# Nanobody variants against a Terrabacteria toxin

The target, a toxin from the Terrabacteria group: MPFGDVVVDPRVSKRHPDVSEHSVHVAWSNVVRFMPREGTDPLRYVAVGYDERGRLLEMVAVLDESDRWHVFHAMKATPKVLHELMLL

The starting nanobody (VHH): QLQLVESGGGLVQPGGSLRLSCEASGFIFSVLFEAWYRQAPGKQRELVAFIIDDGDTNYADSVKGRFTISRDNAKNTVYLQMNSLRPEDTAIYYCAKVYRNSGGRPSLYWGKGTPVTVSS

Predicted structure:
Amino acid sequence: MPFGDVVVDPRVSKRHPDVSEHSVHVAWSNVVRFMPREGTDPLRYVAVGYDERGRLLEMVAVLDESDRWHVFHAMKATPKVLHELMLL
Amino acid sequence: QLQLVESGGGLVQPGGSLRLSCEASGFIFSVLFEAWYRQAPGKQRELVAFIIDDGDTNYADSVKGRFTISRDNAKNTVYLQMNSLRPEDTAIYYCAKVYRNSGGRPSLYWGKGTPVTVSS
Repeated sequence: MPFGDVVVDPRVSKRHPDVSEHSVHVAWSNVVRFMPREGTDPLRYVAVGYDERGRLLEMVAVLDESDRWHVFHAMKATPKVLHELMLL
Repeated sequence: QLQLVESGGGLVQPGGSLRLSCEASGFIFSVLFEAWYRQAPGKQRELVAFIIDDGDTNYADSVKGRFTISRDNAKNTVYLQMNSLRPEDTAIYYCAKVYRNSGGRPSLYWGKGTPVTVSS
């Protein structure tokens, strides 16, 4: 059974300079909600968690072939994603 | 270590019903979600249904109204009630569980699968 380590894609901080790789690692270790995104291929997983500054980050990941979570999207959580995660 | 064991699969005629069970054993701190996936021969594994930690559920469009996911925490078991089965539901069904490990991170576990065949 796989246990997921996490890999943060460099695109995250390029697209969102205020969200560092460290912020994602902290938020991934403080997850509030985590669930699959139906209808995606490869299957995407959506999470929210609190980073080191107390911000709630939304994160999207795929499970890679080495059984690691590859996080390719992270930013301050949006109402749309919070609604998707049944938190609004 | 956490282990997931599915049961309840088998051969059934179109229009029939089956109830799959997924029993978890081992120590679990907290669950983020539990799910059923299925994989037909030559196809990719697809999400069928999931239930999150507060009990809310979600279903793939292809099974809405026919399948129901549920959980019995006292038995550490998740169920998939499958009604009005169709030949296209034929697959190996896998349960999955994601929980927060001791480091606070999501960990994903899979069962070994239980085959379901819907055929005349």

All structures and binding effects described here are computed rather than measured. Numbering is sequential along each chain and follows no antibody scheme.

The site centres on a target strand running from V32 to P36. Binder L32, F33, V98 and P106 surround target F34, while binder F50 and I52 cover M35, and binder D53 and D54 form salt bridges with R33. The binder's CDR3 also reaches target W69 and a helix bearing W28 and S29.

## Round 1: R105->I/P106->Y

In the R105->I/P106->Y variant, the binder's predicted hold on the target is far weaker, so the starting design remains the incumbent. In its CDR3, R105 lies against target W28 and S29, while P106 contacts target W28, V31 and F34 and makes a backbone hydrogen bond to W69. The variant cannot be placed reliably. Losing the charge, replacing a compact proline with a bulky ring, or both may be responsible.

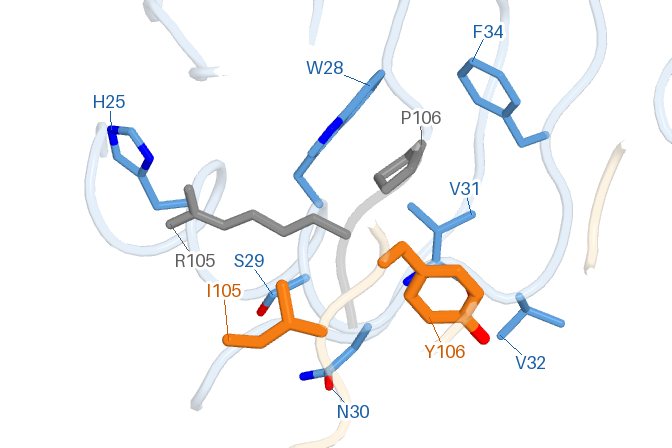
R105->I/P106->Y near target W28, S29, V31 and F34, with old side chains in gray, new ones in orange and target residues in blue. Each close-up shows one of several predicted models, with close polar atoms joined by dashes; some don't hold up in repeat predictions, and the text doesn't count them.

## Round 2: I52->W/G104->Q

For I52->W/G104->Q, the predicted outcome is a large loss of affinity. Binder I52 in CDR2 rests on target R33, M35 and M86, and G104 in CDR3 skims target W28 through V31. No dependable binding mode emerges for the variant. Tryptophan may be too large, or glutamine may crowd the helix, but the pair does not separate these effects.

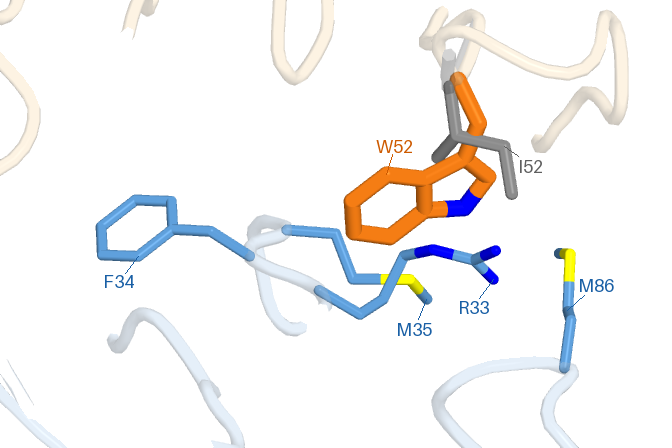
I52->W laid onto the incumbent's pose, with target R33, F34, M35 and M86.

## Round 3: L32->A/R105->K

The net result of L32->A/R105->K is much poorer predicted binding. In the incumbent, CDR1 residue L32 contacts target V31 and F34, and R105 contacts target W28 and S29; the variant's placement is uncertain. Alanine removes hydrophobic surface, while lysine keeps the charge but lacks arginine's flat guanidinium group. Either could matter.

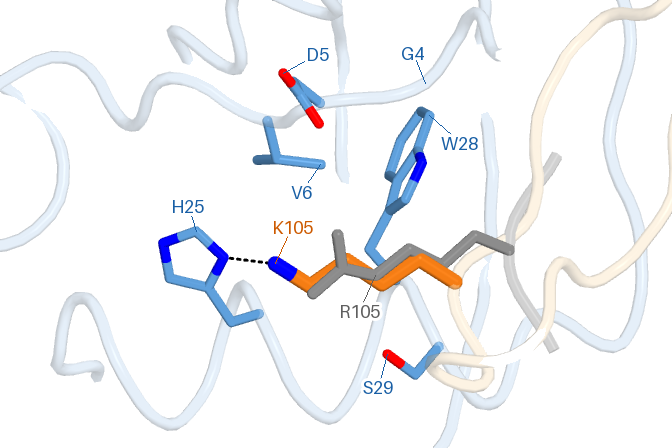
R105->K with target D5, H25, W28 and S29.

## Round 4: G103->S/S107->K

Against the target, the G103->S/S107->K variant is predicted to perform better than the incumbent, and both CDR3 mutations are carried forward. Binder S103 grazes target S29 as glycine does, while K107 gives up serine's faint contact with target F3 and finds no steady partner.

The new contacts lie elsewhere. Binder R105 gains a salt bridge with target D5 and a hydrogen bond to the P2 backbone, and framework Q44 hydrogen-bonds to target D41. The benefit may therefore be indirect, perhaps through a change in loop shape.

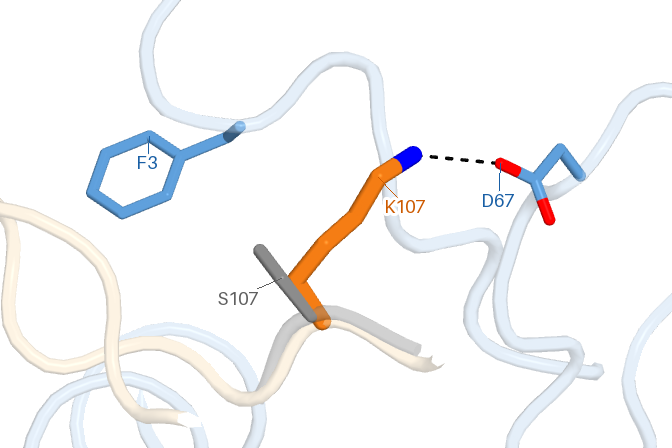
S107->K with target F3 and D67.

## Round 5: V98->T

Carrying V98->T, the binder is severely impaired in predicted binding compared with the incumbent. V98 in CDR3 sits against target F34, and with threonine no convincing complex forms. The two side chains are similar in size, which suggests that a hydroxyl is poorly tolerated beside this aromatic ring.

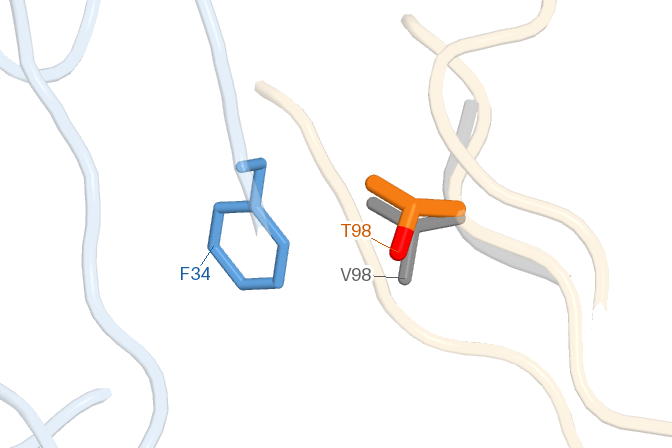
V98->T laid onto the incumbent's pose, with target F34.

## Round 6: D53->S/V98->L

Relative to the incumbent, D53->S/V98->L makes the modelled interaction far weaker. The mutations remove binder D53's salt bridge with target R33 and enlarge the side chain facing target F34, leaving the binder without a well-defined position. Lost charge pairing and crowding are both plausible causes.

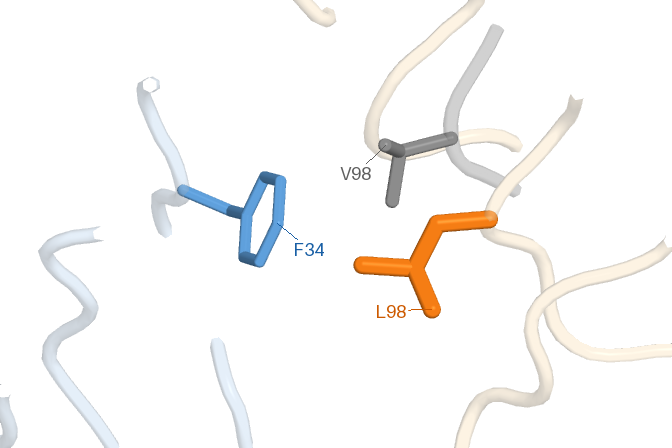
V98->L with target F34.

## Round 7: F33->A/F50->S

In the F33->A/F50->S variant, the computed hold on the target is much weaker. Binder F33 in CDR1 covers target M35 and P36, and F50 in CDR2 also meets M35. The variant does not dock reliably, probably because two small side chains cannot cover this nonpolar stretch as the rings do.

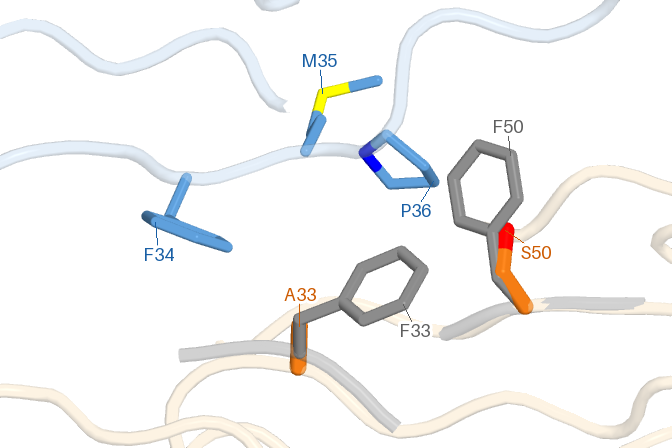
F33->A/F50->S laid onto the incumbent's pose, with target F34, M35 and P36.

## Round 8: L32->V

For L32->V, the prediction is a large drop in affinity. Binder L32 leans on target V31 and F34, whereas the variant's contacts cannot be assigned with confidence. Valine is also hydrophobic but is shorter and branches closer to the backbone, so reach and shape appear to matter here.

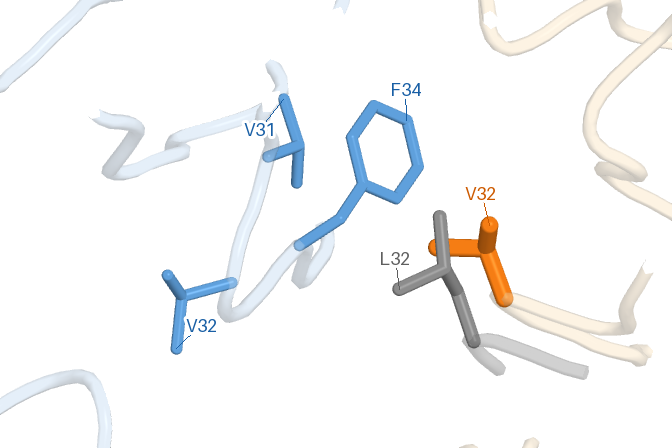
L32->V with target V31, V32 and F34.

## Round 9: D54->K/R105->K

Overall, D54->K/R105->K gives far poorer predicted binding. Binder D54 pairs with target R33. Binder R105 pairs with target D5, lies against F3, W28 and S29, and hydrogen-bonds to S29 and the P2 and H25 backbones. No trustworthy arrangement is found for the variant. K54 may repel target R33, and K105 may be unable to reproduce arginine's hydrogen-bond network.

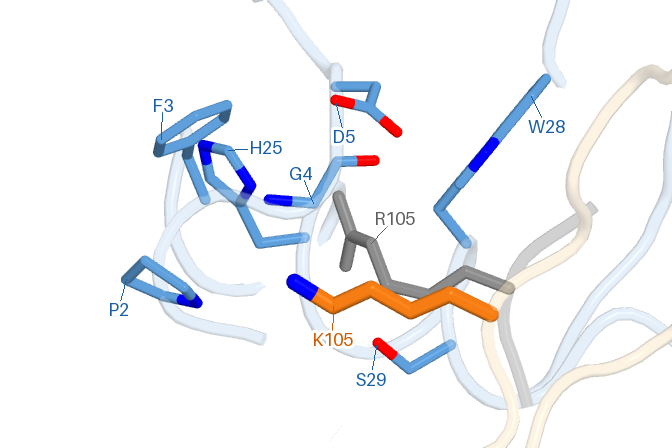
R105->K with target P2, F3, D5, H25, W28 and S29.

## Round 10: V98->I/L108->W

The V98->I/L108->W variant is expected to perform far worse than the incumbent. In CDR3, V98 contacts target F34 and L108 contacts target W69; how the variant sits is unresolved. Both mutations add bulk while staying hydrophobic, which points to limited room at one or both positions.

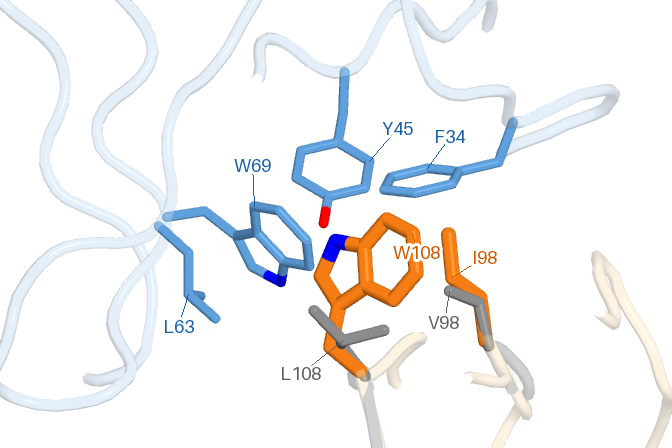
V98->I/L108->W laid onto the incumbent's pose, with target F34, Y45, L63 and W69.

## Round 11: I52->F/V98->A

Carrying I52->F/V98->A, the binder improves in predicted binding and becomes the incumbent. F52 keeps isoleucine's contacts with target R33, M35 and M86 and extends to L85, while the smaller A98 still meets target F34. The phenyl ring may fill its largely hydrophobic patch better, and alanine may ease the fit, but neither is tested alone.

Elsewhere, binder D56 gains a salt bridge with target R33, Y37 a hydrogen bond to target E38, and L108 a contact with target Y45. Binder L32, Y37 and Q44 lose their links to target V31, L43 and D41, respectively.

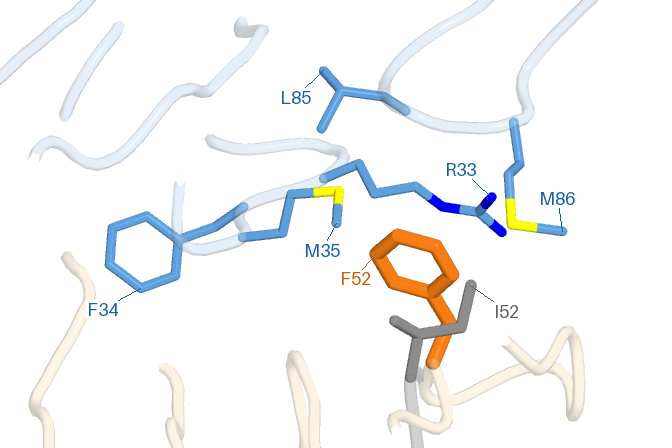
I52->F with target R33, M35, L85 and M86.

## Round 12: V31->L

Relative to the incumbent, binder mutation V31->L makes the predicted interaction neither clearly stronger nor weaker, and it is not kept. Neither side chain at this CDR1 position touches the target consistently, which probably explains the tolerance.

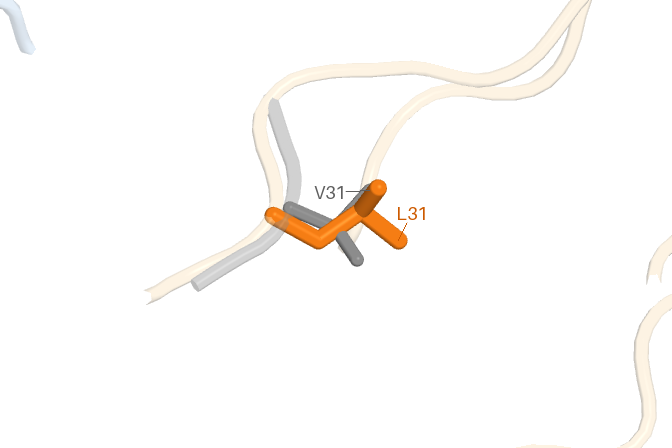
Binder V31->L, with no target residue close enough to draw.

## Round 13: T57->A

In the T57->A variant, the predicted hold on the target is stronger, and the mutation is carried forward. This CDR2 position only brushes target M86 before and after, so its own contacts do not explain the gain. Binder F33, Y37 and Q44 now lie against target Y45, L43 and D41, respectively. Binder Y37 loses its hydrogen bond to target E38, and K107 loses a salt bridge with target D67.

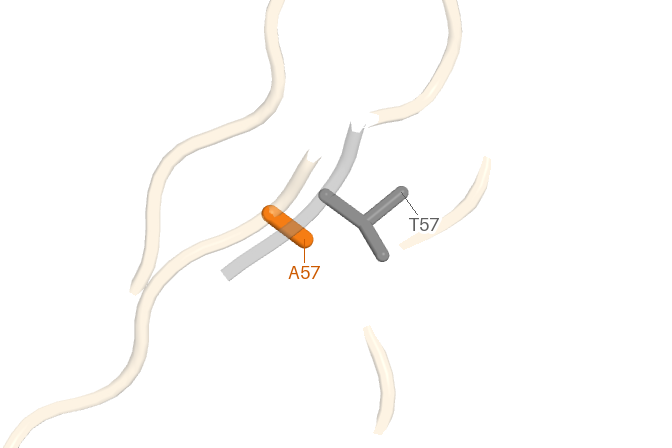
T57->A, with no target residue close enough to draw.

## Round 14: F33->E/F52->N

For F33->E/F52->N, the computed outcome is a large loss of affinity. Binder F33 covers target F34, M35, P36 and Y45, whereas E33 turns to target R33 and forms a salt bridge. N52 holds none of F52's contacts with target R33, M35, L85 and M86. The binder shifts, bringing its L47 onto target M35 and M86 and taking its L32 off target F34. The new charge pair apparently cannot replace the lost aromatic packing.

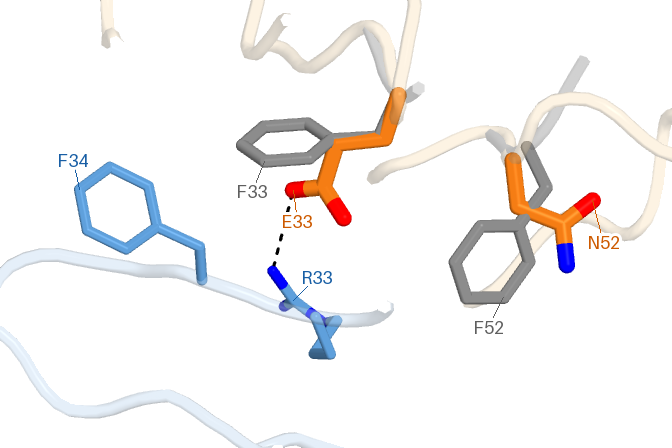
F33->E/F52->N with target R33 and F34, the incumbent laid onto the variant's pose.

## Round 15: F50->N/D53->Q

The net result of F50->N/D53->Q is much poorer modelled binding. Binder F50 rests on target M35 and P36, while N50 only grazes M35 and M86. Binder F33 also leaves target Y45, although framework R45 gains a salt bridge with target E38. Neither D53 nor Q53 has a steady target partner at this stage, so the missing ring is the likelier cause, though it is not isolated.

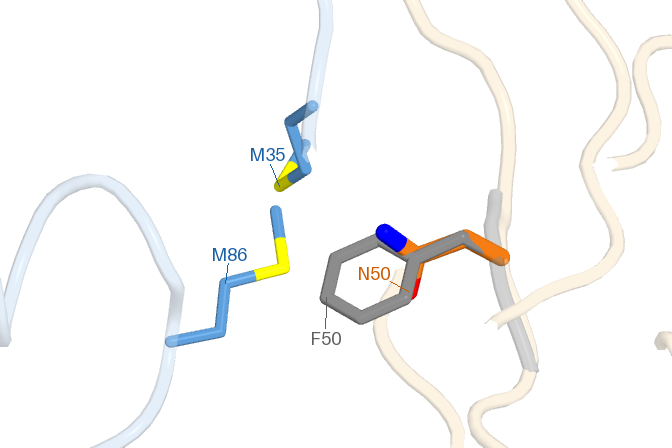
F50->N with target M35 and M86, the incumbent laid onto the variant's pose.

## Round 16: R105->H

Against the target, the R105->H variant is predicted to perform worse than the incumbent. Histidine preserves the contacts with target V6, W28 and S29, including the S29 hydrogen bond, but loses the D5 salt bridge. Its shorter, mostly neutral side chain probably suits this acidic neighbour less well. Elsewhere, binder Y37 trades target L43 for E38.

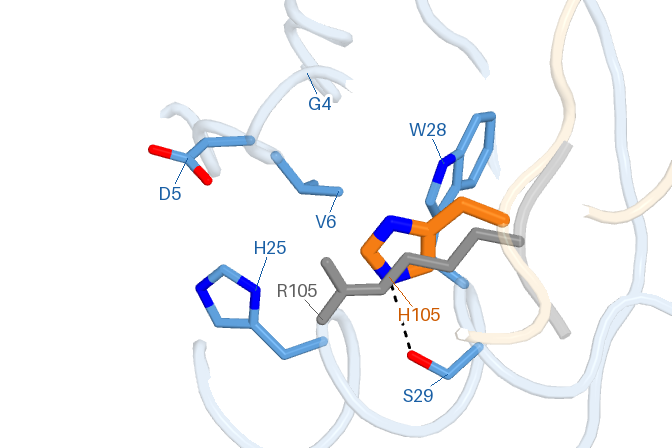
R105->H with target D5, V6, W28 and S29.

## Round 17: D54->T

Carrying D54->T, the binder is essentially unchanged in predicted binding, and the incumbent stays. T54 makes only marginal contact with target R33, and the salt bridges from binder D54 and D56 both disappear. These pairs seem to add little, perhaps because water competes for the charges.

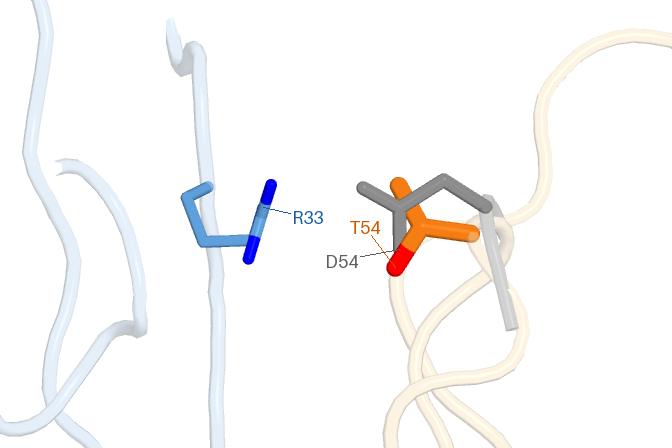
D54->T with target R33.

## Round 18: F50->W

Relative to the incumbent, F50->W makes the predicted interaction weaker. W50 contacts target M86 in place of M35 and P36. Binder L32 and F33 both lose target F34, although L32 picks up target V31. The larger ring appears to disturb packing along the central strand.

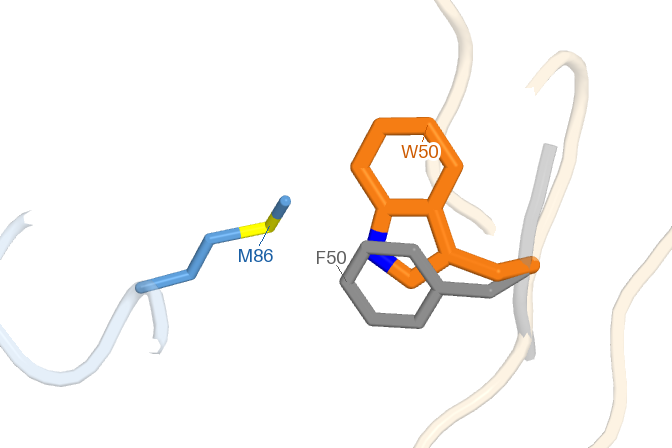
F50->W with target M86, the incumbent laid onto the variant's pose.

## The best design and what the target favors

The best design carries I52->F/T57->A/V98->A/G103->S/S107->K. It is predicted to bind far better than the start, and its interface is modelled with confidence.

Its sequence: QLQLVESGGGLVQPGGSLRLSCEASGFIFSVLFEAWYRQAPGKQRELVAFIFDDGDANYADSVKGRFTISRDNAKNTVYLQMNSLRPEDTAIYYCAKAYRNSSGRPKLYWGKGTPVTVSS

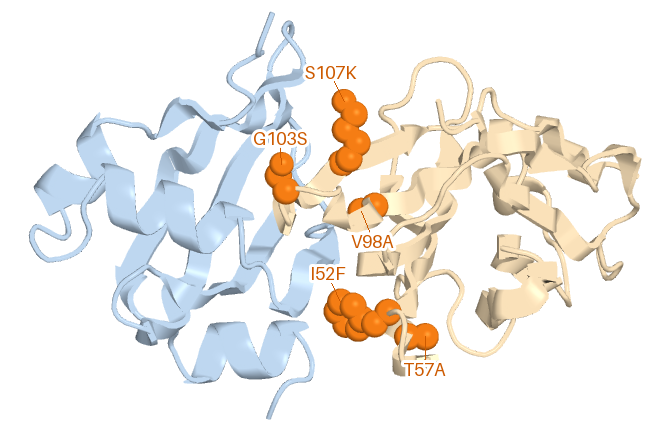
The whole final complex, with the target in pale blue, the binder in pale orange and side chains that differ from the start as orange spheres.

The predictions favor a closely fitted hydrophobic surface over target F34, M35 and P36. On the binder, that means leucine at 32, phenylalanine at 33, 50 and 52, and a small nonpolar residue at 98, although the preferences at 33 and 52 and for A98 rest on paired mutations. At 105 they favor arginine, which both lies along the target helix and reaches target D5. The best design also retains binder P106 and L108 against target W69, and binder R100 hydrogen-bonded to the backbone of target V31 and V32.

The predictions disfavor valine at binder position 32, threonine at 98, tryptophan at 50 and histidine at 105. Pairs that strip out the aromatic rings or add bulk at 98 also fare badly. The salt bridges to target R33 appear dispensable, so preserving the nonpolar fit takes priority over pairing with that charge.